Designing an antibody Fv against RecX: a walk through the variants

The target is the regulatory protein RecX from Gammaproteobacteria, possibly a single domain of it.

Target sequence: MRLLARREHSARELAHKLAARGCAASTIDELLQALRQEGLQSDARFAESHARSRVERGYGPLKIRAELAERGVDEGLIEEALAPWSESWMELARGQWQKRFGQPPADRAAWAKQARFLQGRGFPSGLISRLMNEIERDTE

Starting Fv, VH and VL: VH: EVQLVESGGGLVQPGGSLRLSCAASGFTSDDYWEHWVRQAPGKGLEWVASIYVNLGIPYYADSVKGRFTISADTSKNTAYLQMNSLRAEDTAVYYCAREDLTPGEFKYYWGQGTLVTVSS VL: DIQMTQSPSSLSASVGDRVTITCRASQSIGNQLAWYQQKPGKAPKLLIYSASKLQSGVPSRFSGSRSGTDFTLTISSLQPEDFATYYCQQLYSLFLTFGQGTKVEIK

Modelled complex:
């Protein structure tokens, strides 16, 4: 109960925390089933909350997807959680680029540094390539 | 000592395919551009393709776009140029070059070239 | 694309002469220019990087300079081994380009 009072949890994350506190596996299964039946735990709510928080922190879809998968959220729920931003990833990536650099790269080393930053934020390389090309055109 | 060695050149008929390889030794950076540059007999240097190997992001000259594919296998310290739908004007010595992006002096290494001849 | 206009296309000079080769970029490229020497049947050899910096192991008779978009390679005293074709290359764009080359013949 106290874990859920702080934030949403995936079922896997909650099971891991309970196991680390010495709960037996059968007890964990019963507790998780009861929590889901009462609406106190939901992988869908966790995924939606996590995705929104990470997007607000400037992270892209690949990183968020990997984080949700690691926490045991199934693929269908991951896709639902990311859907609100499906048309926004380019604008979001541009915003992160603008905040961090704000200047077109002066050479190929600077280009690589900017591209690796965006990759580290979890943006796919196809999107990065398109964004970097737009940045060059905007400065012509 | 950094060395780049190209291989896979040869004689091929128009419309054919070849795959060039560029194997590196003595090179330990994993932050680099791989380039392919060609030189037709008696002509100047012409850039063909580049790849930023960390992200696999390629760029191509208009003359080869859609026919050539650059790739890299960093675990083998090797880059490739897949050449499809070859034409007579693709006849050239093909050089690989590697642009090391690690901080410091400019580090740009060339292979010795491999000949590709496209002829009936 | 950035055009690199190299001149002259060829020249003949005597041992000891001062030789000057120029490249002009079609737009600003800062110092992102390299000079190469190529001898028949060999790969290009880097001489100058960053417009003016001499590569390790290259004789000091080679020098490079920039004025705006105009770049110059100078050989202060031509030697017999300097018979070659020289190329500039811009390194500013993701779409690399070379000058057309300058063939230096020694009389």
């Amino acid at each position: 109960m106290r874990l859920l009072a702080r934030r949403e949890h995936s079922a896997r994350e909650l099971a891991h925390k309970l196991a680390a506190r010495g709960c037996a596996a059968s007890t964990i299964d019963e507790l998780l089933q009861a929590l889901r039946q009462e609406g106190l735990q939901s992988d869908a709510r966790f995924a939606e909350s996590h995705a929104r928080s990470r997007v607000e922190r400037g992270y892209g879809p690949l990183k968020i997807r990997a984080e949700l998968a690691e926490r045991g959220v199934d693929e269908g729920l991951i896709e639902e959680a990311l859907a609100p931003w499906s048309e926004s990833w380019m604008e979001l990536a541009r915003g992160q680029w603008q905040k961090r650099f704000g200047q077109p790269p002066a050479d190929r080393a600077a280009w690589a540094k900017q591209a690796r930053f965006l990759q580290g934020r979890g943006f796919p390389s196809g999107l990065i390539s398109r964004l970097m090309n737009e940045i060059e055109r905007d400065t012509e | 000592e950094v060395q780049l060695v190209e291989s896979g050149g040869g004689l091929v008929q128009p419309g054919g395919s070849l795959r060039l390889s560029c194997a590196a030794s003595g090179f330990t950076s994993d932050d680099y551009w791989e380039h392919w540059v060609r030189q037709a007999p008696g002509k100047g240097l012409e850039w063909v393709a580049s790849i930023y190997v960390n992200l696999g992001i390629p760029y191509y000259a208009d003359s080869v776009k859609g026919r050539f594919t650059i790739s890299a296998d960093t675990s083998k310290n090797t880059a490739y140029l897949q050449m499809n739908s070859l034409r007579a004007e693709d006849t050239a010595v093909y050089y690989c070059a590697r642009e090391d992006l690690t901080p410091g002096e400019f580090k740009y290494y060339w292979g010795q070239g491999t000949l590709v001849t496209v002829s009936s | 694309d950035i055009q690199m206009t190299q001149s002259p296309s060829s020249l003949s000079a005597s041992v000891g002469d001062r030789v000057t080769i120029t490249c002009r970029a079609s737009q600003s490229i800062g110092n992102q220019l390299a000079w190469y020497q190529q001898k028949p049947g060999k790969a290009p050899k880097l001489l100058i990087y960053s417009a003016s910096k001499l590569q390790s192991g290259v004789p000091s008779r080679f020098s490079g300079s920039r004025s705006g978009t105009d770049f110059t390679l100078t050989i202060s005293s031509l030697q017999p081994e300097d018979f070659a074709t020289y190329y500039c290359q811009q390194l500013y764009s993701l779409f690399l380009t070379f000058g057309q080359g300058t063939k230096v013949e020694i009389k």

Every structure and every verdict here is computed: each one sums up how a structure prediction model sees the interface, and none is a laboratory result.

1. The first variant carries two mutations in VH, L55F in CDR-H2 and L101R in CDR-H3. The predicted effect is strongly negative, so the template stays as it is. In the template, VH L55 lies against A115 and Q119 of the target, while VH L101 rests on A109. With both mutations in place, the model no longer settles on a placement for the binder, so there are no new contacts to read. Arginine does put a positive charge where a greasy side chain met an alanine, which may hurt, but the two mutations arrive together and this variant cannot divide the blame.

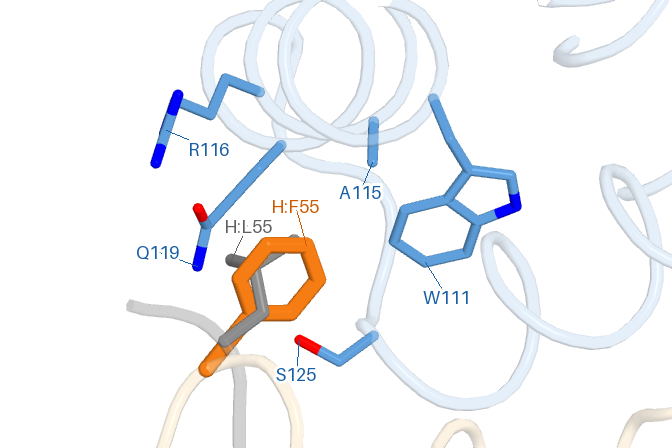
VH L55F from the first variant, with the old side chain in gray, the new one in orange and target residues W111, A115, R116, Q119 and S125 in blue. In every panel, a dashed line is a polar contact in that particular model; only those that persist from model to model count as bonds in the text.

2. Next come VH Y59S in CDR-H2 and VL L91D in CDR-L3, tested as a pair. The predicted effect is neutral, and the template is kept. VH Y59 starts out against target W111; as serine it has only a slight contact with R116. VL L91 starts out on R108, which its backbone also hydrogen-bonds. As aspartate it forms a salt bridge with target R100, and its backbone bonds to K113 instead. The binder has moved to a different pose, so this is less a local swap than a new arrangement that scores about as well. It doesn't tell us what either mutation does in the original pose.

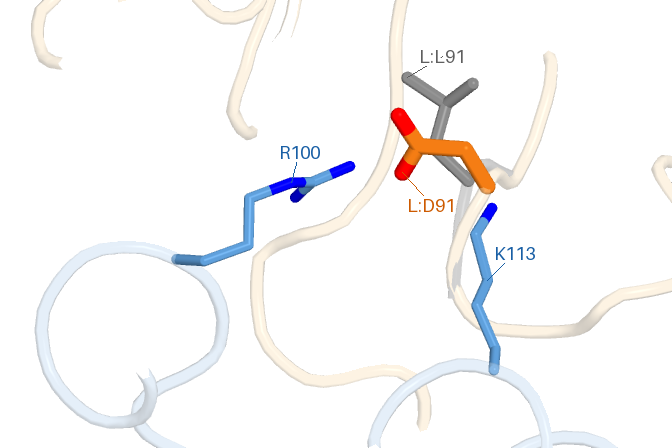
VL L91D, with the old binder laid onto the new pose and target residues R100 and K113 drawn.

3. Now a single mutation in CDR-H3, VH L101E. The predicted effect is strongly negative, and the template is unchanged. The leucine sits on target A109, a small, nonpolar partner. Once it becomes glutamate, the model finds no placement it trusts. A likely reason is that a charged side chain gains nothing from an alanine and gives up the nonpolar contact that leucine makes there.

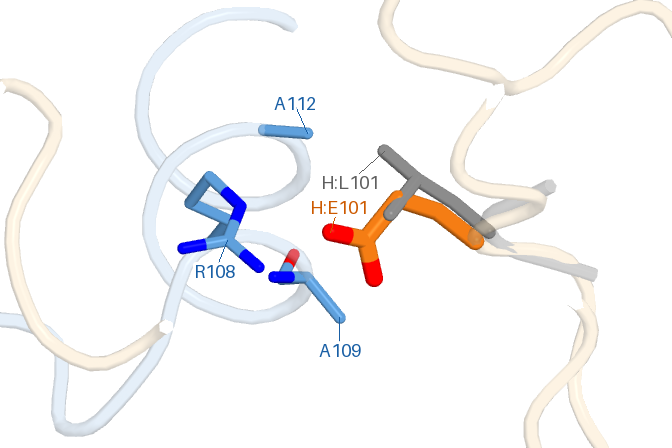
VH L101E, with the variant laid onto the earlier design's pose and target residues R108, A109 and A112 drawn.

4. Here the mutation is VH Y52R, in CDR-H2. Again the predicted effect is strongly negative, and the template holds. VH Y52 touches three target residues at once: W111, A112 and R116. With arginine in its place, the predicted interface loses its definition altogether. Two things plausibly count against the change: the aromatic ring that faced W111 is gone, and a positive charge now sits in a neighborhood that already contains R116.

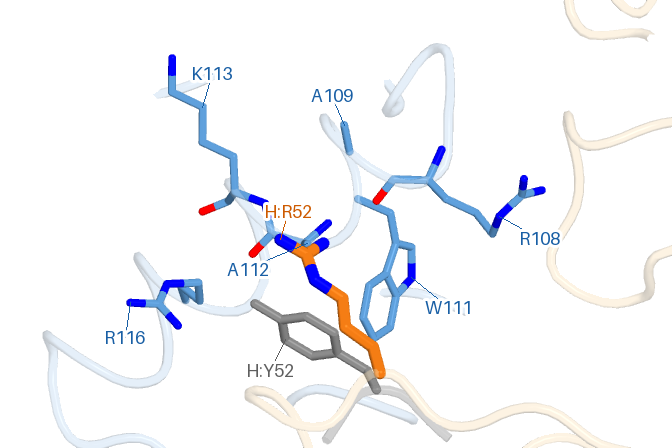
VH Y52R, with the variant laid onto the earlier design's pose and target residues R108, A109, W111, A112, K113 and R116 drawn.

5. Over to the light chain and VL L94G, in CDR-L3. The predicted effect is neutral, so the template is retained. The leucine covers target R108 and W111. Glycine has no side chain to do that, but its backbone hydrogen-bonds to E136. Elsewhere, VL Q27 now reaches E140 and VL S93 meets E136, while the backbone bond from VL L91 to R108 disappears. One reading is that the new contacts roughly pay for the lost ones.

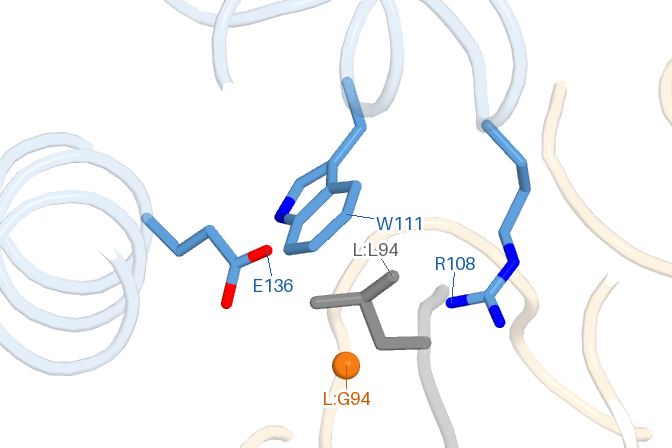
VL L94G, with target residues R108, W111 and E136 drawn.

6. The same loop supplies the next mutation, VL Y92N. The predicted effect is positive, and this variant becomes the template. The tyrosine had been resting on target A106; the asparagine has no more than a glancing contact with A106 and D107. So the design improves while this residue touches the target less, and the listed contacts don't explain why. What can be said is that a large aromatic side chain isn't needed at this position.

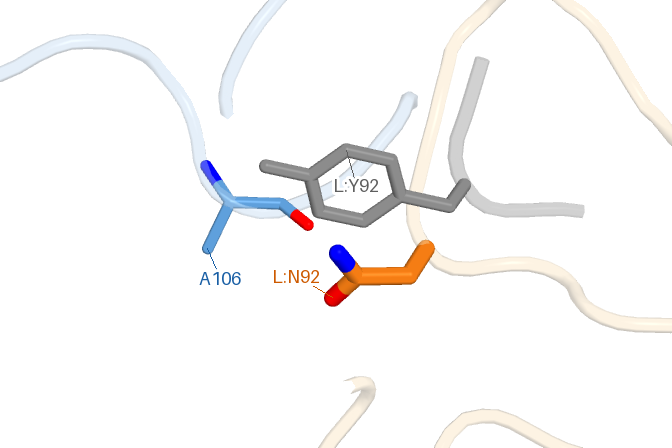
VL Y92N, with target residue A106 drawn.

7. In CDR-H1, the mutation is VH D31M. The predicted effect is strongly negative, and the template, now carrying VL Y92N, stays. VH D31 forms a salt bridge with target R116. Methionine is uncharged and cannot form one, and the model is left without a confident placement of the binder. The simplest inference is that R116 needs a negatively charged partner here, and that a greasy side chain is no substitute.

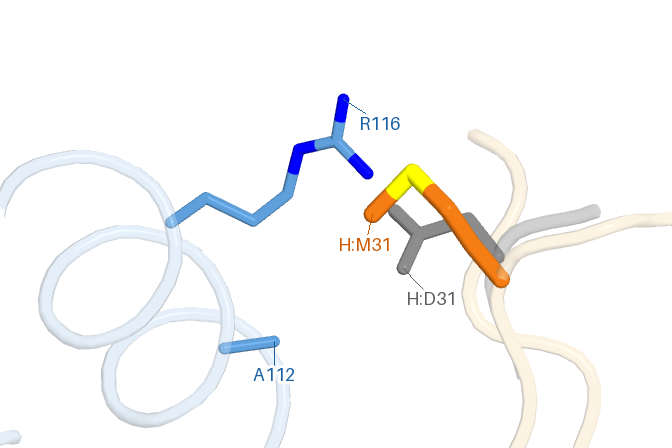
VH D31M, with target residues A112 and R116 drawn.

8. Two light-chain mutations come together in CDR-L1: VL Q27K and VL G30R. The predicted effect is positive, and the pair joins VL Y92N in the template. Neither original residue had a steady contact with the target. Now VL K27 forms a salt bridge with target E140, and VL R30 lies against A106. Opposite charges make the lysine contact easy to understand, but no variant separates the two mutations, so the gain belongs to the pair.

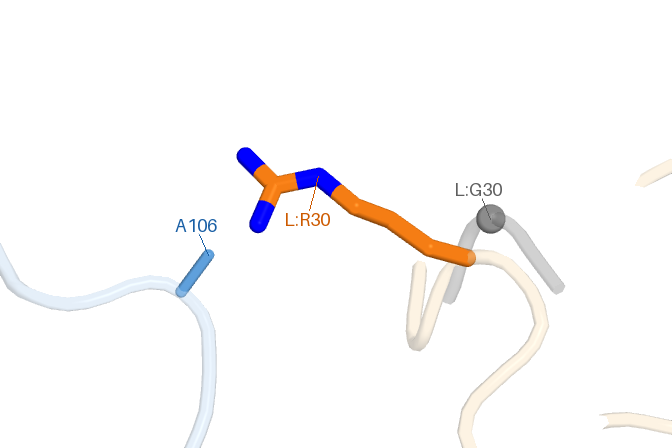
VL G30R, with target residue A106 drawn.

9. VH L55F returns, this time alone. The predicted effect is strongly negative, and the template is kept. As before, the leucine sits on target A115 and Q119, and with phenylalanine the model loses its confident pose. This variant shows that L55F is harmful without any help from a CDR-H3 mutation. Since both side chains are nonpolar, size is the likelier problem: the ring may simply be too bulky for this spot.

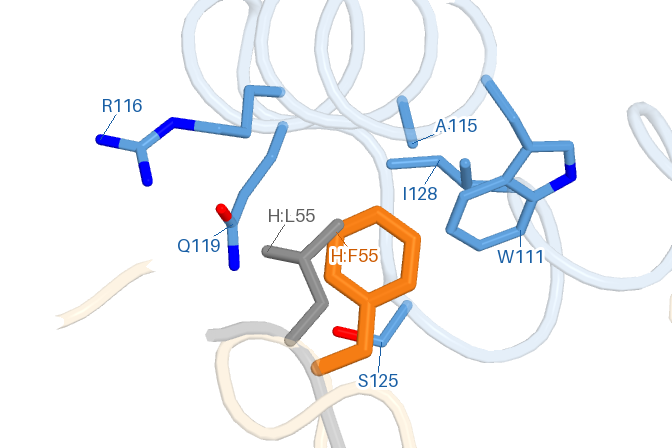
VH L55F on its own, with target residues W111, A115, R116, Q119, S125 and I128 drawn.

10. VH L55F appears once more, now with VL N92L in CDR-L3. The predicted effect is strongly negative, and the template doesn't change. This time there is a pose to inspect. VH F55 does contact target A115, R116 and Q119, and VL L92 lightly touches A106 and E136. The losses are next door in CDR-H2, where VH I57 lets go of W111 and VH Y59 gives up both its hydrogen bond to N133 and its packing there. That fits a ring that finds its own contacts while disturbing its neighbors, though VL N92L may contribute too.

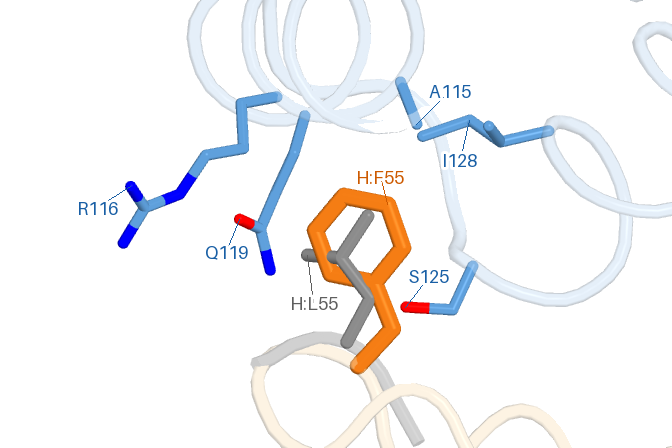
VH L55F from the variant that also carries VL N92L, with target residues A115, R116, Q119, S125 and I128 drawn.

11. Back in CDR-H3, the mutation is VH L101H. The predicted effect is negative, though less severely so than for glutamate at this position, and the template remains. In the current template the leucine touches both R108 and A109 of the target. Histidine keeps A109 but loses R108. A more polar side chain is probably a poorer match for this largely nonpolar contact.

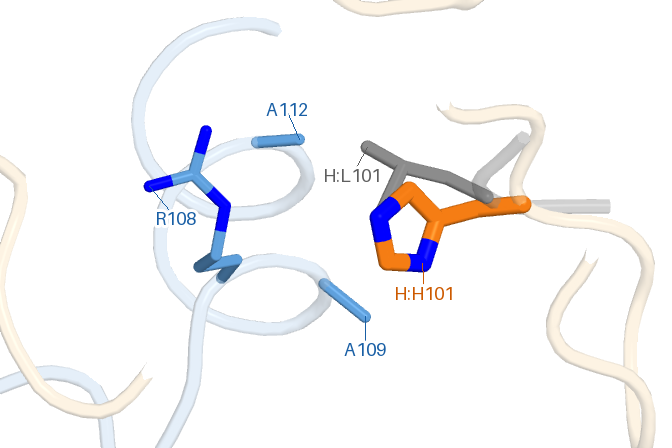
VH L101H, with target residues R108, A109 and A112 drawn.

12. The next variant has VH H35D, in CDR-H1. The predicted effect is positive, and the mutation is carried forward. VH H35 had only a marginal contact with target R108; as aspartate it forms a salt bridge with it. Around it, VH W33 gains a side-chain hydrogen bond to the backbone of R108, and VL L96 comes into contact with R108. Some contacts go: VH I57 with I128, VH Y59 packing against N133, and VH E99 packing against R108. Pairing a negative charge with the arginine is the likeliest source of the gain.

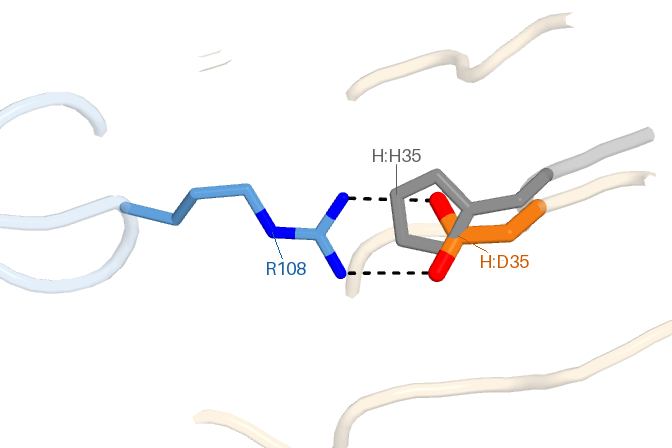
VH H35D, with target residue R108 drawn.

13. Two positions away is VH W33E. The predicted effect is strongly negative, and the template stands. The tryptophan covers target R108 and W111 and hydrogen-bonds to the backbone of R108. With glutamate there, no confident pose survives. Glutamate could in principle attract R108, yet that evidently doesn't make up for losing the broad aromatic surface.

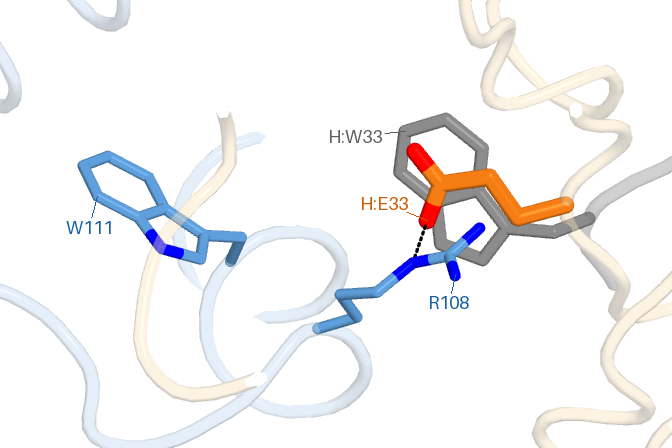
VH W33E, with target residues R108 and W111 drawn.

14. Last is VL L91N, in CDR-L3. The predicted effect is neutral, and the template is left alone. Leucine and asparagine both have just a faint contact with target D107, so little changes at the interface, in keeping with the flat result.

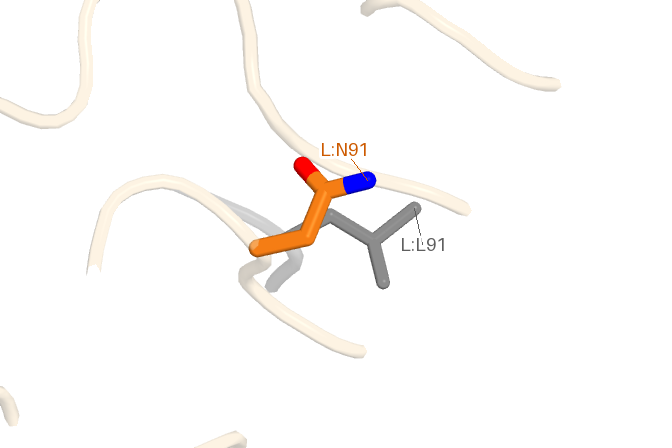
VL L91N, where no target residue is close enough to be drawn.

The best design overall is therefore the template that came out of the VH H35D variant. It carries VH H35D with VL Q27K, G30R and Y92N, and it is predicted to be far better than the starting Fv, with moderate confidence in its interface.

Final Fv, VH and VL: VH: EVQLVESGGGLVQPGGSLRLSCAASGFTSDDYWEDWVRQAPGKGLEWVASIYVNLGIPYYADSVKGRFTISADTSKNTAYLQMNSLRAEDTAVYYCAREDLTPGEFKYYWGQGTLVTVSS VL: DIQMTQSPSSLSASVGDRVTITCRASKSIRNQLAWYQQKPGKAPKLLIYSASKLQSGVPSRFSGSRSGTDFTLTISSLQPEDFATYYCQQLNSLFLTFGQGTKVEIK

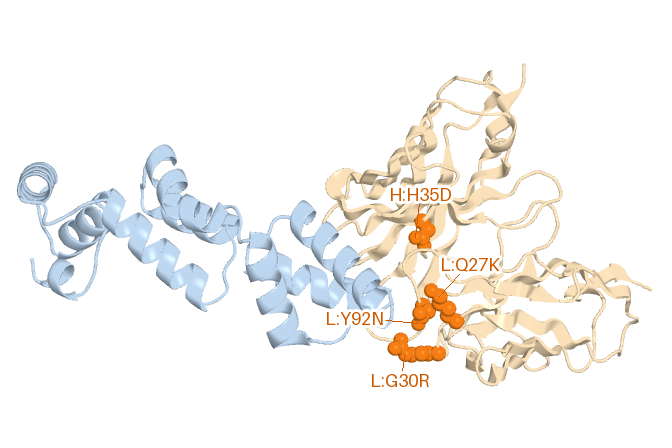
The whole final complex, with the target in pale blue, the binder in pale orange and the side chains that differ from the start as orange spheres.

What does this target want from a binder? The predictions favor a heavy chain that does most of the work on the helical surface around R108, W111 and R116. The two arginines call for negative charge: VH D31 for R116, and VH D35, alongside VH E99, for R108. W111 calls for broad, mostly aromatic cover, and replacing VH W33 or Y52 with a charged side chain is predicted to be very costly. Near A115 and Q119, VH 55 should stay leucine, since phenylalanine fails alone and in both pairings. Against A109, VH 101 should also stay leucine: glutamate and histidine each do worse, and arginine fails in a pair. The light chain is more forgiving. VL 91 and 94 tolerate change, VL 92 does better as asparagine than as tyrosine, and positive charge in CDR-L1 near E140 looks useful, though VL K27 and R30 were only tested together. Avoid putting charge on the nonpolar contacts, extra bulk at VH 55, or anything uncharged in place of VH D31.